# Side-chain replacements in an antibody Fv against a THUMP domain

The starting design is an antibody Fv modelled against the THUMP domain of the tRNA sulfurtransferase from Shewanella putrefaciens. Its heavy chain lies across a helical surface, while its light chain reaches an adjoining loop.

Target: QAFGERLACIPGIAHVVQVDEYSFESVDDIYQQALPVYRDQIAGKTFCVRVKRTGDHDFNSIDVERYVGGGLNQFTDAIGVRLKNPDVTVNLEIDRDKLYMVTKR

Starting design: VH: QITLKESGPTLVKPTQTLTLTCTFSGFSLSSFGLGISWIRQPPGKALEWLASIQWNDEKYNNPSLKSRLTVTKDTSKNQVVLTMTNMDPVDTATYYCARAIYFGNQIHFFDIWGQGTLVTVSS VL: DIQMTQSPSSLSTSVGDRVTITCRASQDIEDNLAWYQQKPGKAPKLLIYAADYLDSGVASRFSGSGSGTDFTFTISSLQPEDVATYFCQQGLSFPLTFGQGTKLEIK

This is the structural model for those sequences.
Amino acid sequence: QAFGERLACIPGIAHVVQVDEYSFESVDDIYQQALPVYRDQIAGKTFCVRVKRTGDHDFNSIDVERYVGGGLNQFTDAIGVRLKNPDVTVNLEIDRDKLYMVTKR
Amino acid sequence: QITLKESGPTLVKPTQTLTLTCTFSGFSLSSFGLGISWIRQPPGKALEWLASIQWNDEKYNNPSLKSRLTVTKDTSKNQVVLTMTNMDPVDTATYYCARAIYFGNQIHFFDIWGQGTLVTVSS
Amino acid sequence: DIQMTQSPSSLSTSVGDRVTITCRASQDIEDNLAWYQQKPGKAPKLLIYAADYLDSGVASRFSGSGSGTDFTFTISSLQPEDVATYFCQQGLSFPLTFGQGTKLEIK
């Protein structure tokens, strides 16, 4: 799961965010790690999952977006998925076998 | 590689029951946001959605065909089966199975299709 | 049920021309629209989903636009291999429904 904390500045903003790094072996692992990070943020709201992926995988970005979006929609209090103008964007950055998510803002 | 293939009889007589099997590989139907749908196309005509079965066991049938349709899945065999009763010559069509993609509760489209099987209904 | 009406029903044009096909839904479907290409004797192939997202590996000359009830599919510069029938499909609600198709030919 999460193994460390990193602080980063997002371009065009005046504050520092925390980005955590996770290891995964499957798309389900990615979903399981995203769930506690985003559950409260998407409750009562619309969301979409967006993936930035680097590396060679047995899955593509749509597989992750579909799977994680489906799981979050089914097992949280989110209103639903909306690809355009969602209330919350679930950003998943995947680099080889590592997953990065913003966990504090 | 993801594949789907339809199998079953190519000729049936009026009133008979058609049973078609979709055998797929390269994915699991238990995976969130996936489904299998049956779609038919009479020669030279538009596509008609028949039935769907989703990863979460939800099933949907085209109401225009009433109770003629039954769709079931066997995830251990990677198969989905369509049963269509009381066949009539107007049901002559190419029958496709296709993988459906769901983004949560919206946006259904078919990203991978089988090659289709022509089913002719005649005496 | 949501009816999908395509226009035109057939179209004959020249290589290099811009092709525009429209699709109208009988009810608001937001962006829940897909476009498919079907060549003779073949299964349909997904080109566009969610009105304007290009499927992986699909040539960039294909595009889609629209929301609500009115949608447009465009081929920016027609190629010989684009001869096919094109279908729209709504994915908002069951029964899932397709447009009647637009047959595209080269003069």

All structures here are computed rather than measured, and the effect of each replacement is inferred from how a prediction rates the interface. Binder residues are labelled heavy or light, and numbering runs sequentially along each chain.

Heavy Phe32 rests among target Tyr31, Tyr67, Gly70, Gly71 and Phe75. Target Arg66 hydrogen bonds to heavy Ser31 and is surrounded by heavy Leu34, Ile101 and Phe103. On the loop, target Leu83 meets heavy Phe103 and Ile107, and target Lys84 forms a salt bridge with light Asp52. Each variant is compared with its parent, the best design so far.

## Light Asn32Tyr

With light Asn32Tyr in CDR-L1, predicted affinity rises sharply. The asparagine has no consistent target contact, whereas the tyrosine just reaches target Val81 and Arg82. The larger ring may help cover the loop, though such light contact hardly explains the size of the gain. This variant becomes the parent.

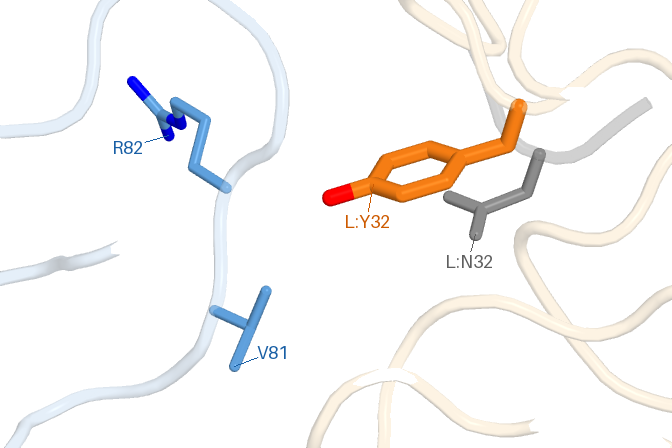
Light Asn32Tyr, with the old side chain in gray, the new one in orange, and target Val81 and Arg82 in blue. Dashes in these pictures mark polar contacts in a single prediction; the text goes by what most predictions agree on, which may be fewer bonds.

## Heavy Ile36Val, Gln54Glu and His108Tyr

Together, heavy Ile36Val, Gln54Glu and His108Tyr, one in each heavy CDR, are slightly favored by the calculation. None of these positions steadily touches the target before or after. Nearby, heavy Trp55 switches from hydrogen bonding with target Gln74 to lying against it, and heavy Asn56 takes up a bond to that glutamine. The benefit may be indirect and cannot be assigned to one replacement. All three are carried forward.

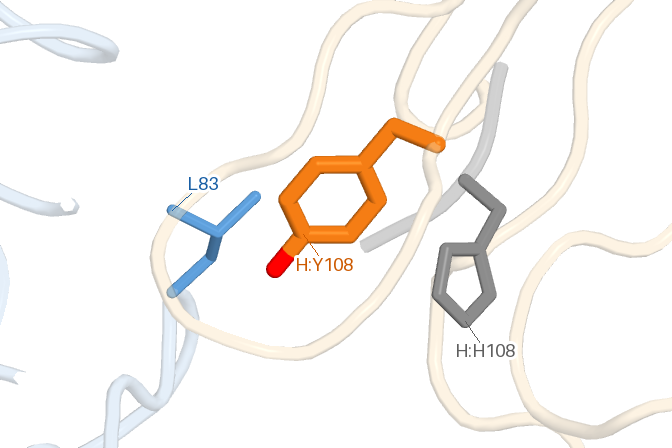
Heavy His108Tyr, shown with target Leu83.

## Light Glu30Lys

Predicted affinity falls steeply with light Glu30Lys. This CDR-L1 glutamate forms a salt bridge with target Arg82, and lysine puts a positive charge beside the same arginine. Turning attraction into repulsion is the likely cost, and the parent is kept.

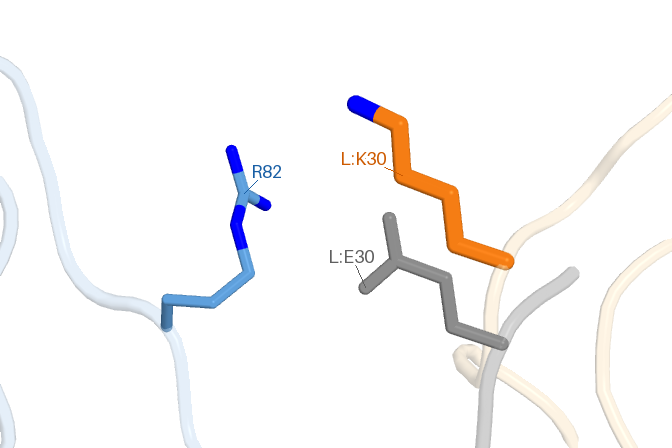
Light Glu30Lys beside target Arg82.

## Heavy Tyr102Ala

The calculation disfavors heavy Tyr102Ala in CDR-H3. Tyrosine only grazes target Arg66, and alanine loses even that. Some bulk here may support the neighbouring residues that do engage the target. The parent stands.

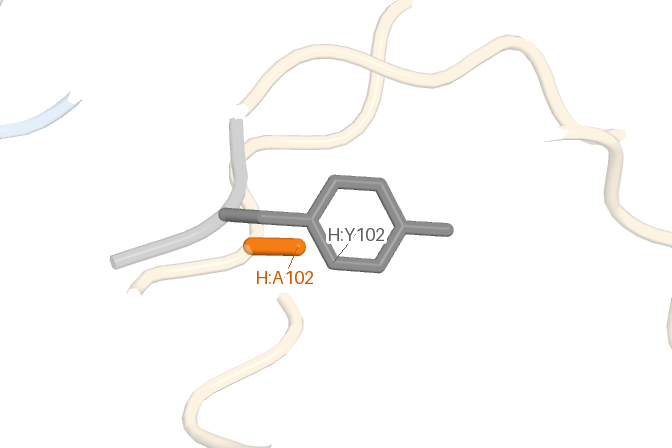
Heavy Tyr102Ala, with no target residue near enough to draw.

## Heavy Trp55Tyr and Asn105Met, light Tyr49Trp

Combining heavy Trp55Tyr and Asn105Met with light Tyr49Trp is strongly disfavored by the calculation, so none is retained. Heavy Tyr55 gains a hydrogen bond to the backbone of target Gly70 but lacks tryptophan's packing against target Gln74. Heavy residue 105 still skims target Asn73, and light framework residue 49 still meets target Ile62. Losing the broad CDR-H2 ring or the polar CDR-H3 amide could matter, but the effects cannot be separated.

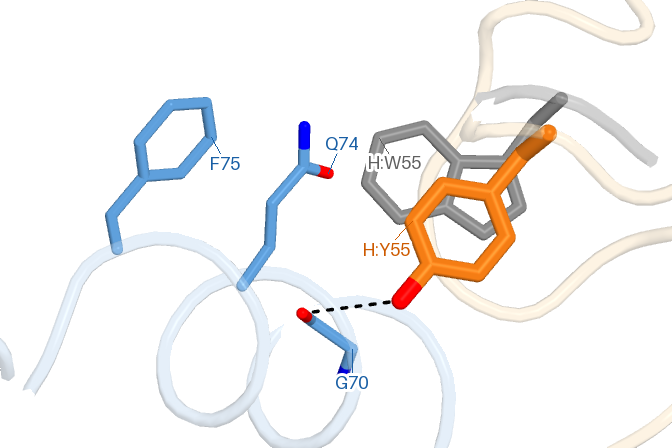
Heavy Trp55Tyr with target Gly70, Gln74 and Phe75.

## Heavy Tyr108Arg

With heavy Tyr108Arg, predicted affinity falls, and the tyrosine stays. Neither side chain holds a target contact, so direct interactions offer no explanation. Heavy Trp55 and Asn56 lose their arrangement around target Gln74, and an added positive charge may also be unwelcome near a site with several basic residues.

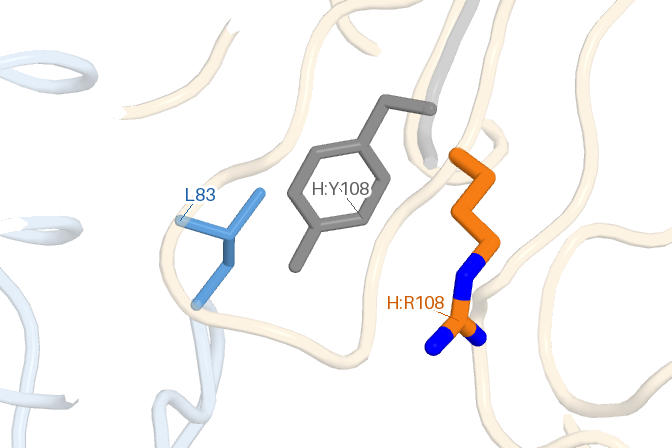
Heavy Tyr108Arg, shown with target Leu83.

## Heavy Phe32Tyr and Gly104Trp, light Asp31Tyr

Heavy Phe32Tyr and Gly104Trp with light Asp31Tyr bring a large fall in predicted affinity. The binder shifts, and heavy residue 32 keeps its backbone hydrogen bond to target Arg66 but loses its seat among the target's aromatic rings. Heavy Trp104 presses against target Arg66, Gly69, Gly70 and Val81, while light Tyr31 covers target Leu83 and Lys84. The added bulk may displace the binder from a better fit, although no single replacement can be blamed. The parent is unchanged.

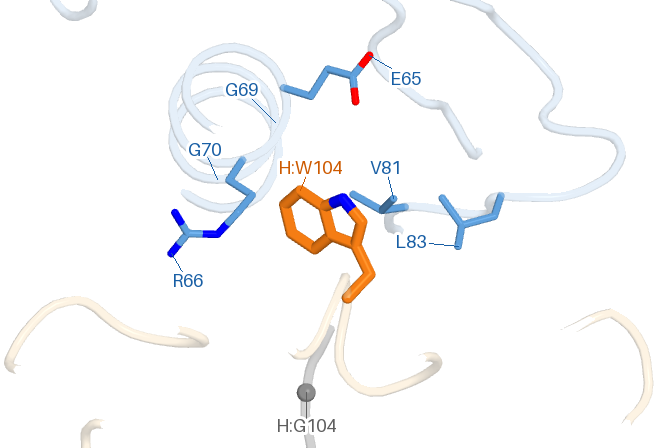
Heavy Gly104Trp near target Arg66, Gly69, Gly70 and Val81, with the old binder laid onto the new pose.

## Heavy Tyr102Leu

Predicted affinity rises with heavy Tyr102Leu, and this variant becomes the parent. Leucine brushes target Arg66 just as tyrosine does, while heavy Ile107 gains contact with target Val81. Given the result with alanine, a medium-sized hydrophobic side chain may shape CDR-H3 better than either a methyl group or a phenol ring.

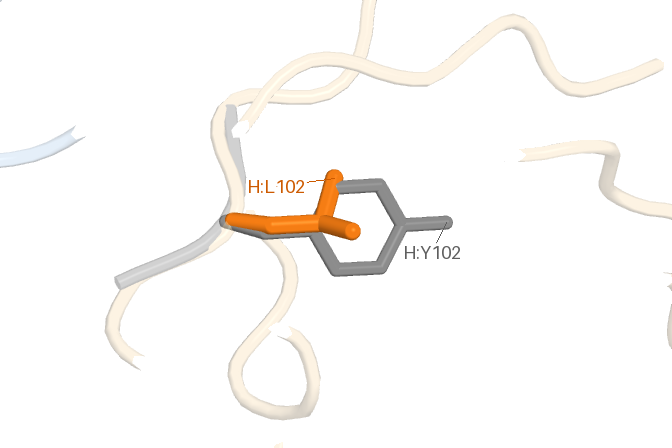
Heavy Tyr102Leu, with no target residue within drawing range.

## Heavy Ile101Glu and Leu102Lys, light Ala50Asp

The calculation heavily disfavors heavy Ile101Glu and Leu102Lys with light Ala50Asp. In the parent, the two heavy residues offer nonpolar surface to target Arg66, and light Ala50 makes a backbone hydrogen bond with target Lys84. The variant cannot be placed reliably, so its contacts are unknown. Charged groups are costly to withdraw from water, which may contribute. The set is dropped.

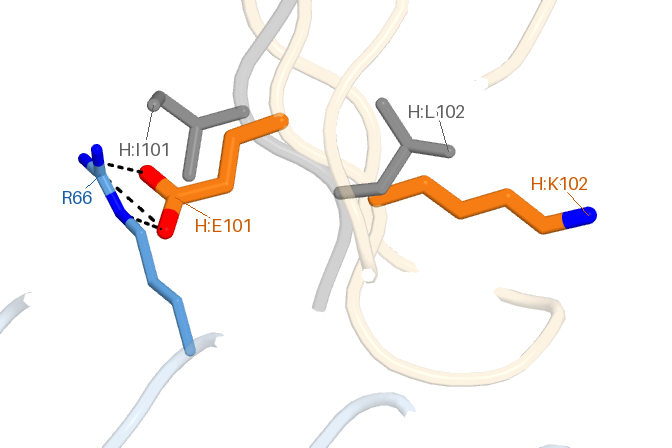
Heavy Ile101Glu and Leu102Lys with target Arg66, the old binder overlaid on the new pose.

## Heavy Asn105Tyr

With heavy Asn105Tyr, predicted affinity falls sharply. In the parent, this asparagine hydrogen bonds to both target Gln74 and the backbone of target Gly70. Tyrosine keeps only the Gln74 bond, and heavy Phe32 and Trp55 lose some packing. The compact amide probably fits closer to the helix than a long ring can, and it is retained.

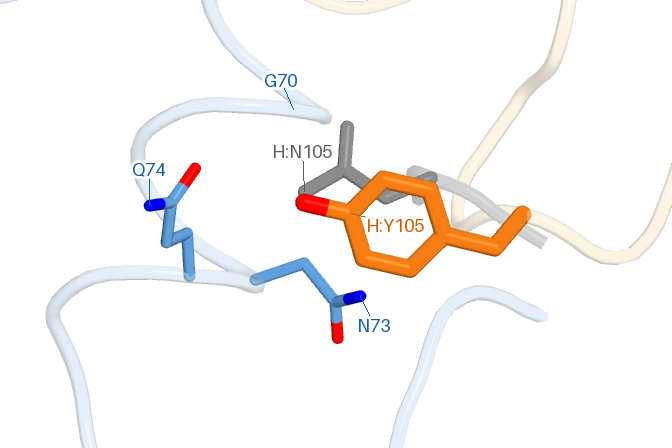
Heavy Asn105Tyr with target Gly70, Asn73 and Gln74.

## Light Asp52Phe

Light Asp52Phe in CDR-L2 leaves predicted affinity about level. The salt bridge to target Lys84 gives way to ring packing against the same residue. Lysine offers both a charged tip and a hydrocarbon stem, so one interaction may compensate for the other. The parent keeps its aspartate.

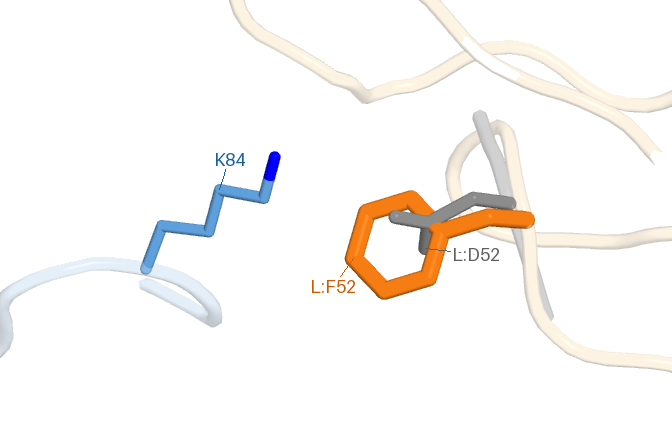
Light Asp52Phe beside target Lys84.

## Heavy Ser31Gly

Heavy Ser31Gly in CDR-H1 is disfavored by the calculation and is not kept. Serine hydrogen bonds to target Arg66, whereas glycine makes only glancing contact with target Arg66 and Tyr67. The missing bond is a plausible cause, perhaps compounded by a more flexible backbone.

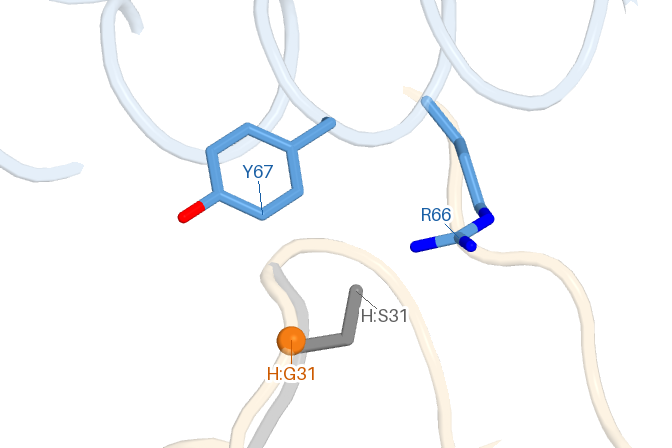
Heavy Ser31Gly with target Arg66 and Tyr67.

## Light Asp31Glu

The calculation is essentially indifferent to light Asp31Glu. Aspartate lies against target Lys84 and pairs with its charge, while the longer glutamate rests on target Leu83. The salt bridge from light Glu30 to target Arg82 also disappears, but new heavy-chain packing on target Ile62, Gly70 and Gln74 may offset these losses. The parent remains.

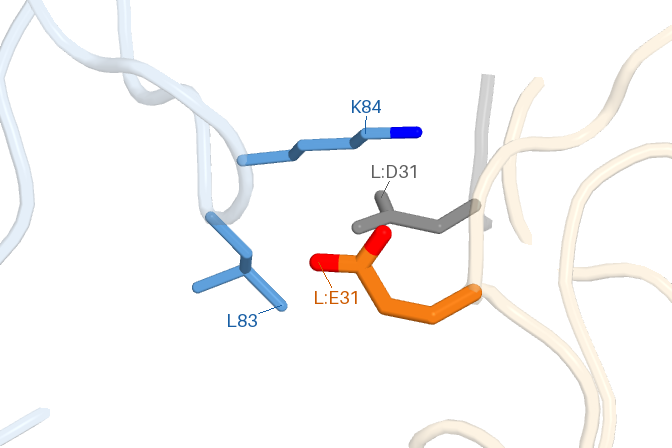
Light Asp31Glu with target Leu83 and Lys84.

## Heavy Phe32Met and Gly104Ser, light Glu30Trp

Predicted affinity falls far with heavy Phe32Met and Gly104Ser plus light Glu30Trp. In the parent, these positions respectively supply aromatic packing, a backbone hydrogen bond to target Asn73 and the salt bridge to target Arg82. The variant has no dependable binding geometry, so the loss cannot be traced to any one of them. None is carried forward.

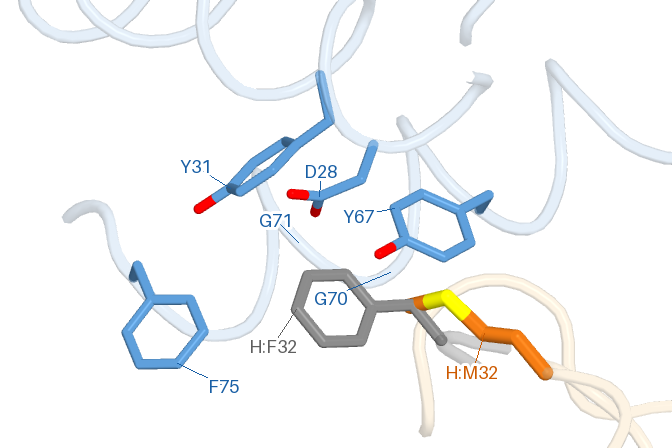
Heavy Phe32Met with target Asp28, Tyr31, Tyr67, Gly70, Gly71 and Phe75.

## Heavy Phe103Thr

Heavy Phe103Thr is strongly disfavored by the calculation. The CDR-H3 phenylalanine spans target Glu65 on the helix and Leu83 on the loop. Threonine contacts target Arg66 and Val81 instead, and heavy Trp55 loses its packing on target Gln74 and Phe75. A small polar side chain probably cannot fill the same space, and the phenylalanine stays.

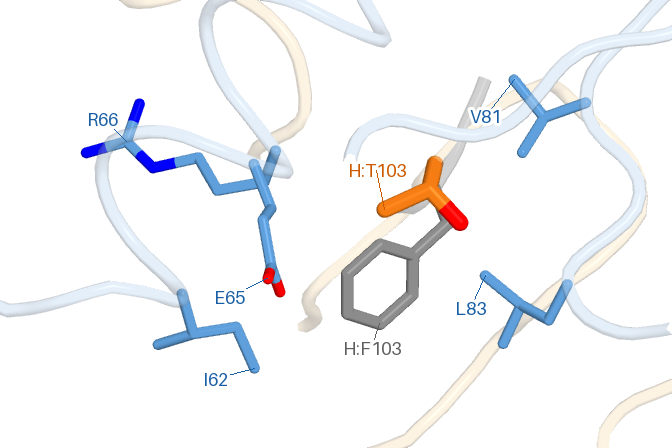
Heavy Phe103Thr with target Ile62, Glu65, Arg66, Val81 and Leu83.

## The resulting design

The best design carries light Asn32Tyr and heavy Ile36Val, Gln54Glu, Tyr102Leu and His108Tyr. Its predicted affinity is far above that of the start, and its interface is modelled with confidence. Light Tyr32 now lies against target Leu83 and hydrogen bonds to its backbone.

Final design: VH: QITLKESGPTLVKPTQTLTLTCTFSGFSLSSFGLGVSWIRQPPGKALEWLASIEWNDEKYNNPSLKSRLTVTKDTSKNQVVLTMTNMDPVDTATYYCARAILFGNQIYFFDIWGQGTLVTVSS VL: DIQMTQSPSSLSTSVGDRVTITCRASQDIEDYLAWYQQKPGKAPKLLIYAADYLDSGVASRFSGSGSGTDFTFTISSLQPEDVATYFCQQGLSFPLTFGQGTKLEIK

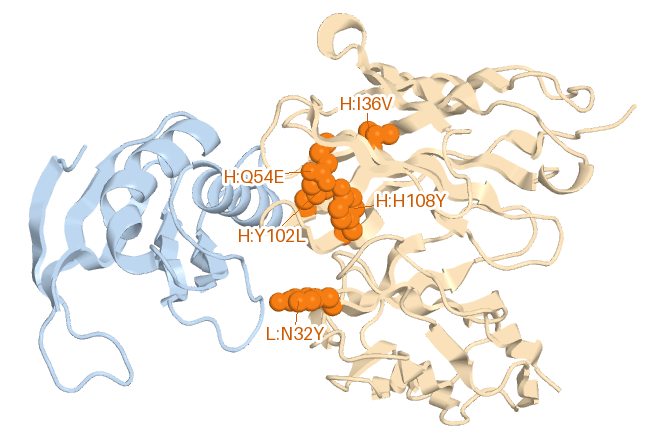
The whole final complex, with the target in pale blue, the binder in pale orange and side chains that differ from the start as orange spheres.

## What this target wants from a binder

On the helical surface, the predictions favor aromatic packing interspersed with small hydrogen-bonding side chains. Heavy Phe103 bridges helix and loop, heavy Ser31 bonds to target Arg66, and heavy Asn105 bonds to target Gly70 and Gln74. Heavy Phe32, Trp55, Ile101 and Gly104 also appear worth keeping, though they are changed only in combinations. At heavy 102, leucine is favored over tyrosine, and tyrosine over alanine.

Along the target loop, the predictions favor tyrosine at light 32 and an acidic side chain at light 30, facing target Arg82. The positions around target Lys84 are more tolerant, accepting aspartate or phenylalanine at light 52 and either acid at light 31. The calculation argues against positive charge at light 30 or heavy 108, a bulky ring at heavy 105, smaller residues at heavy 31 or 103, and charging several nonpolar interface positions at once.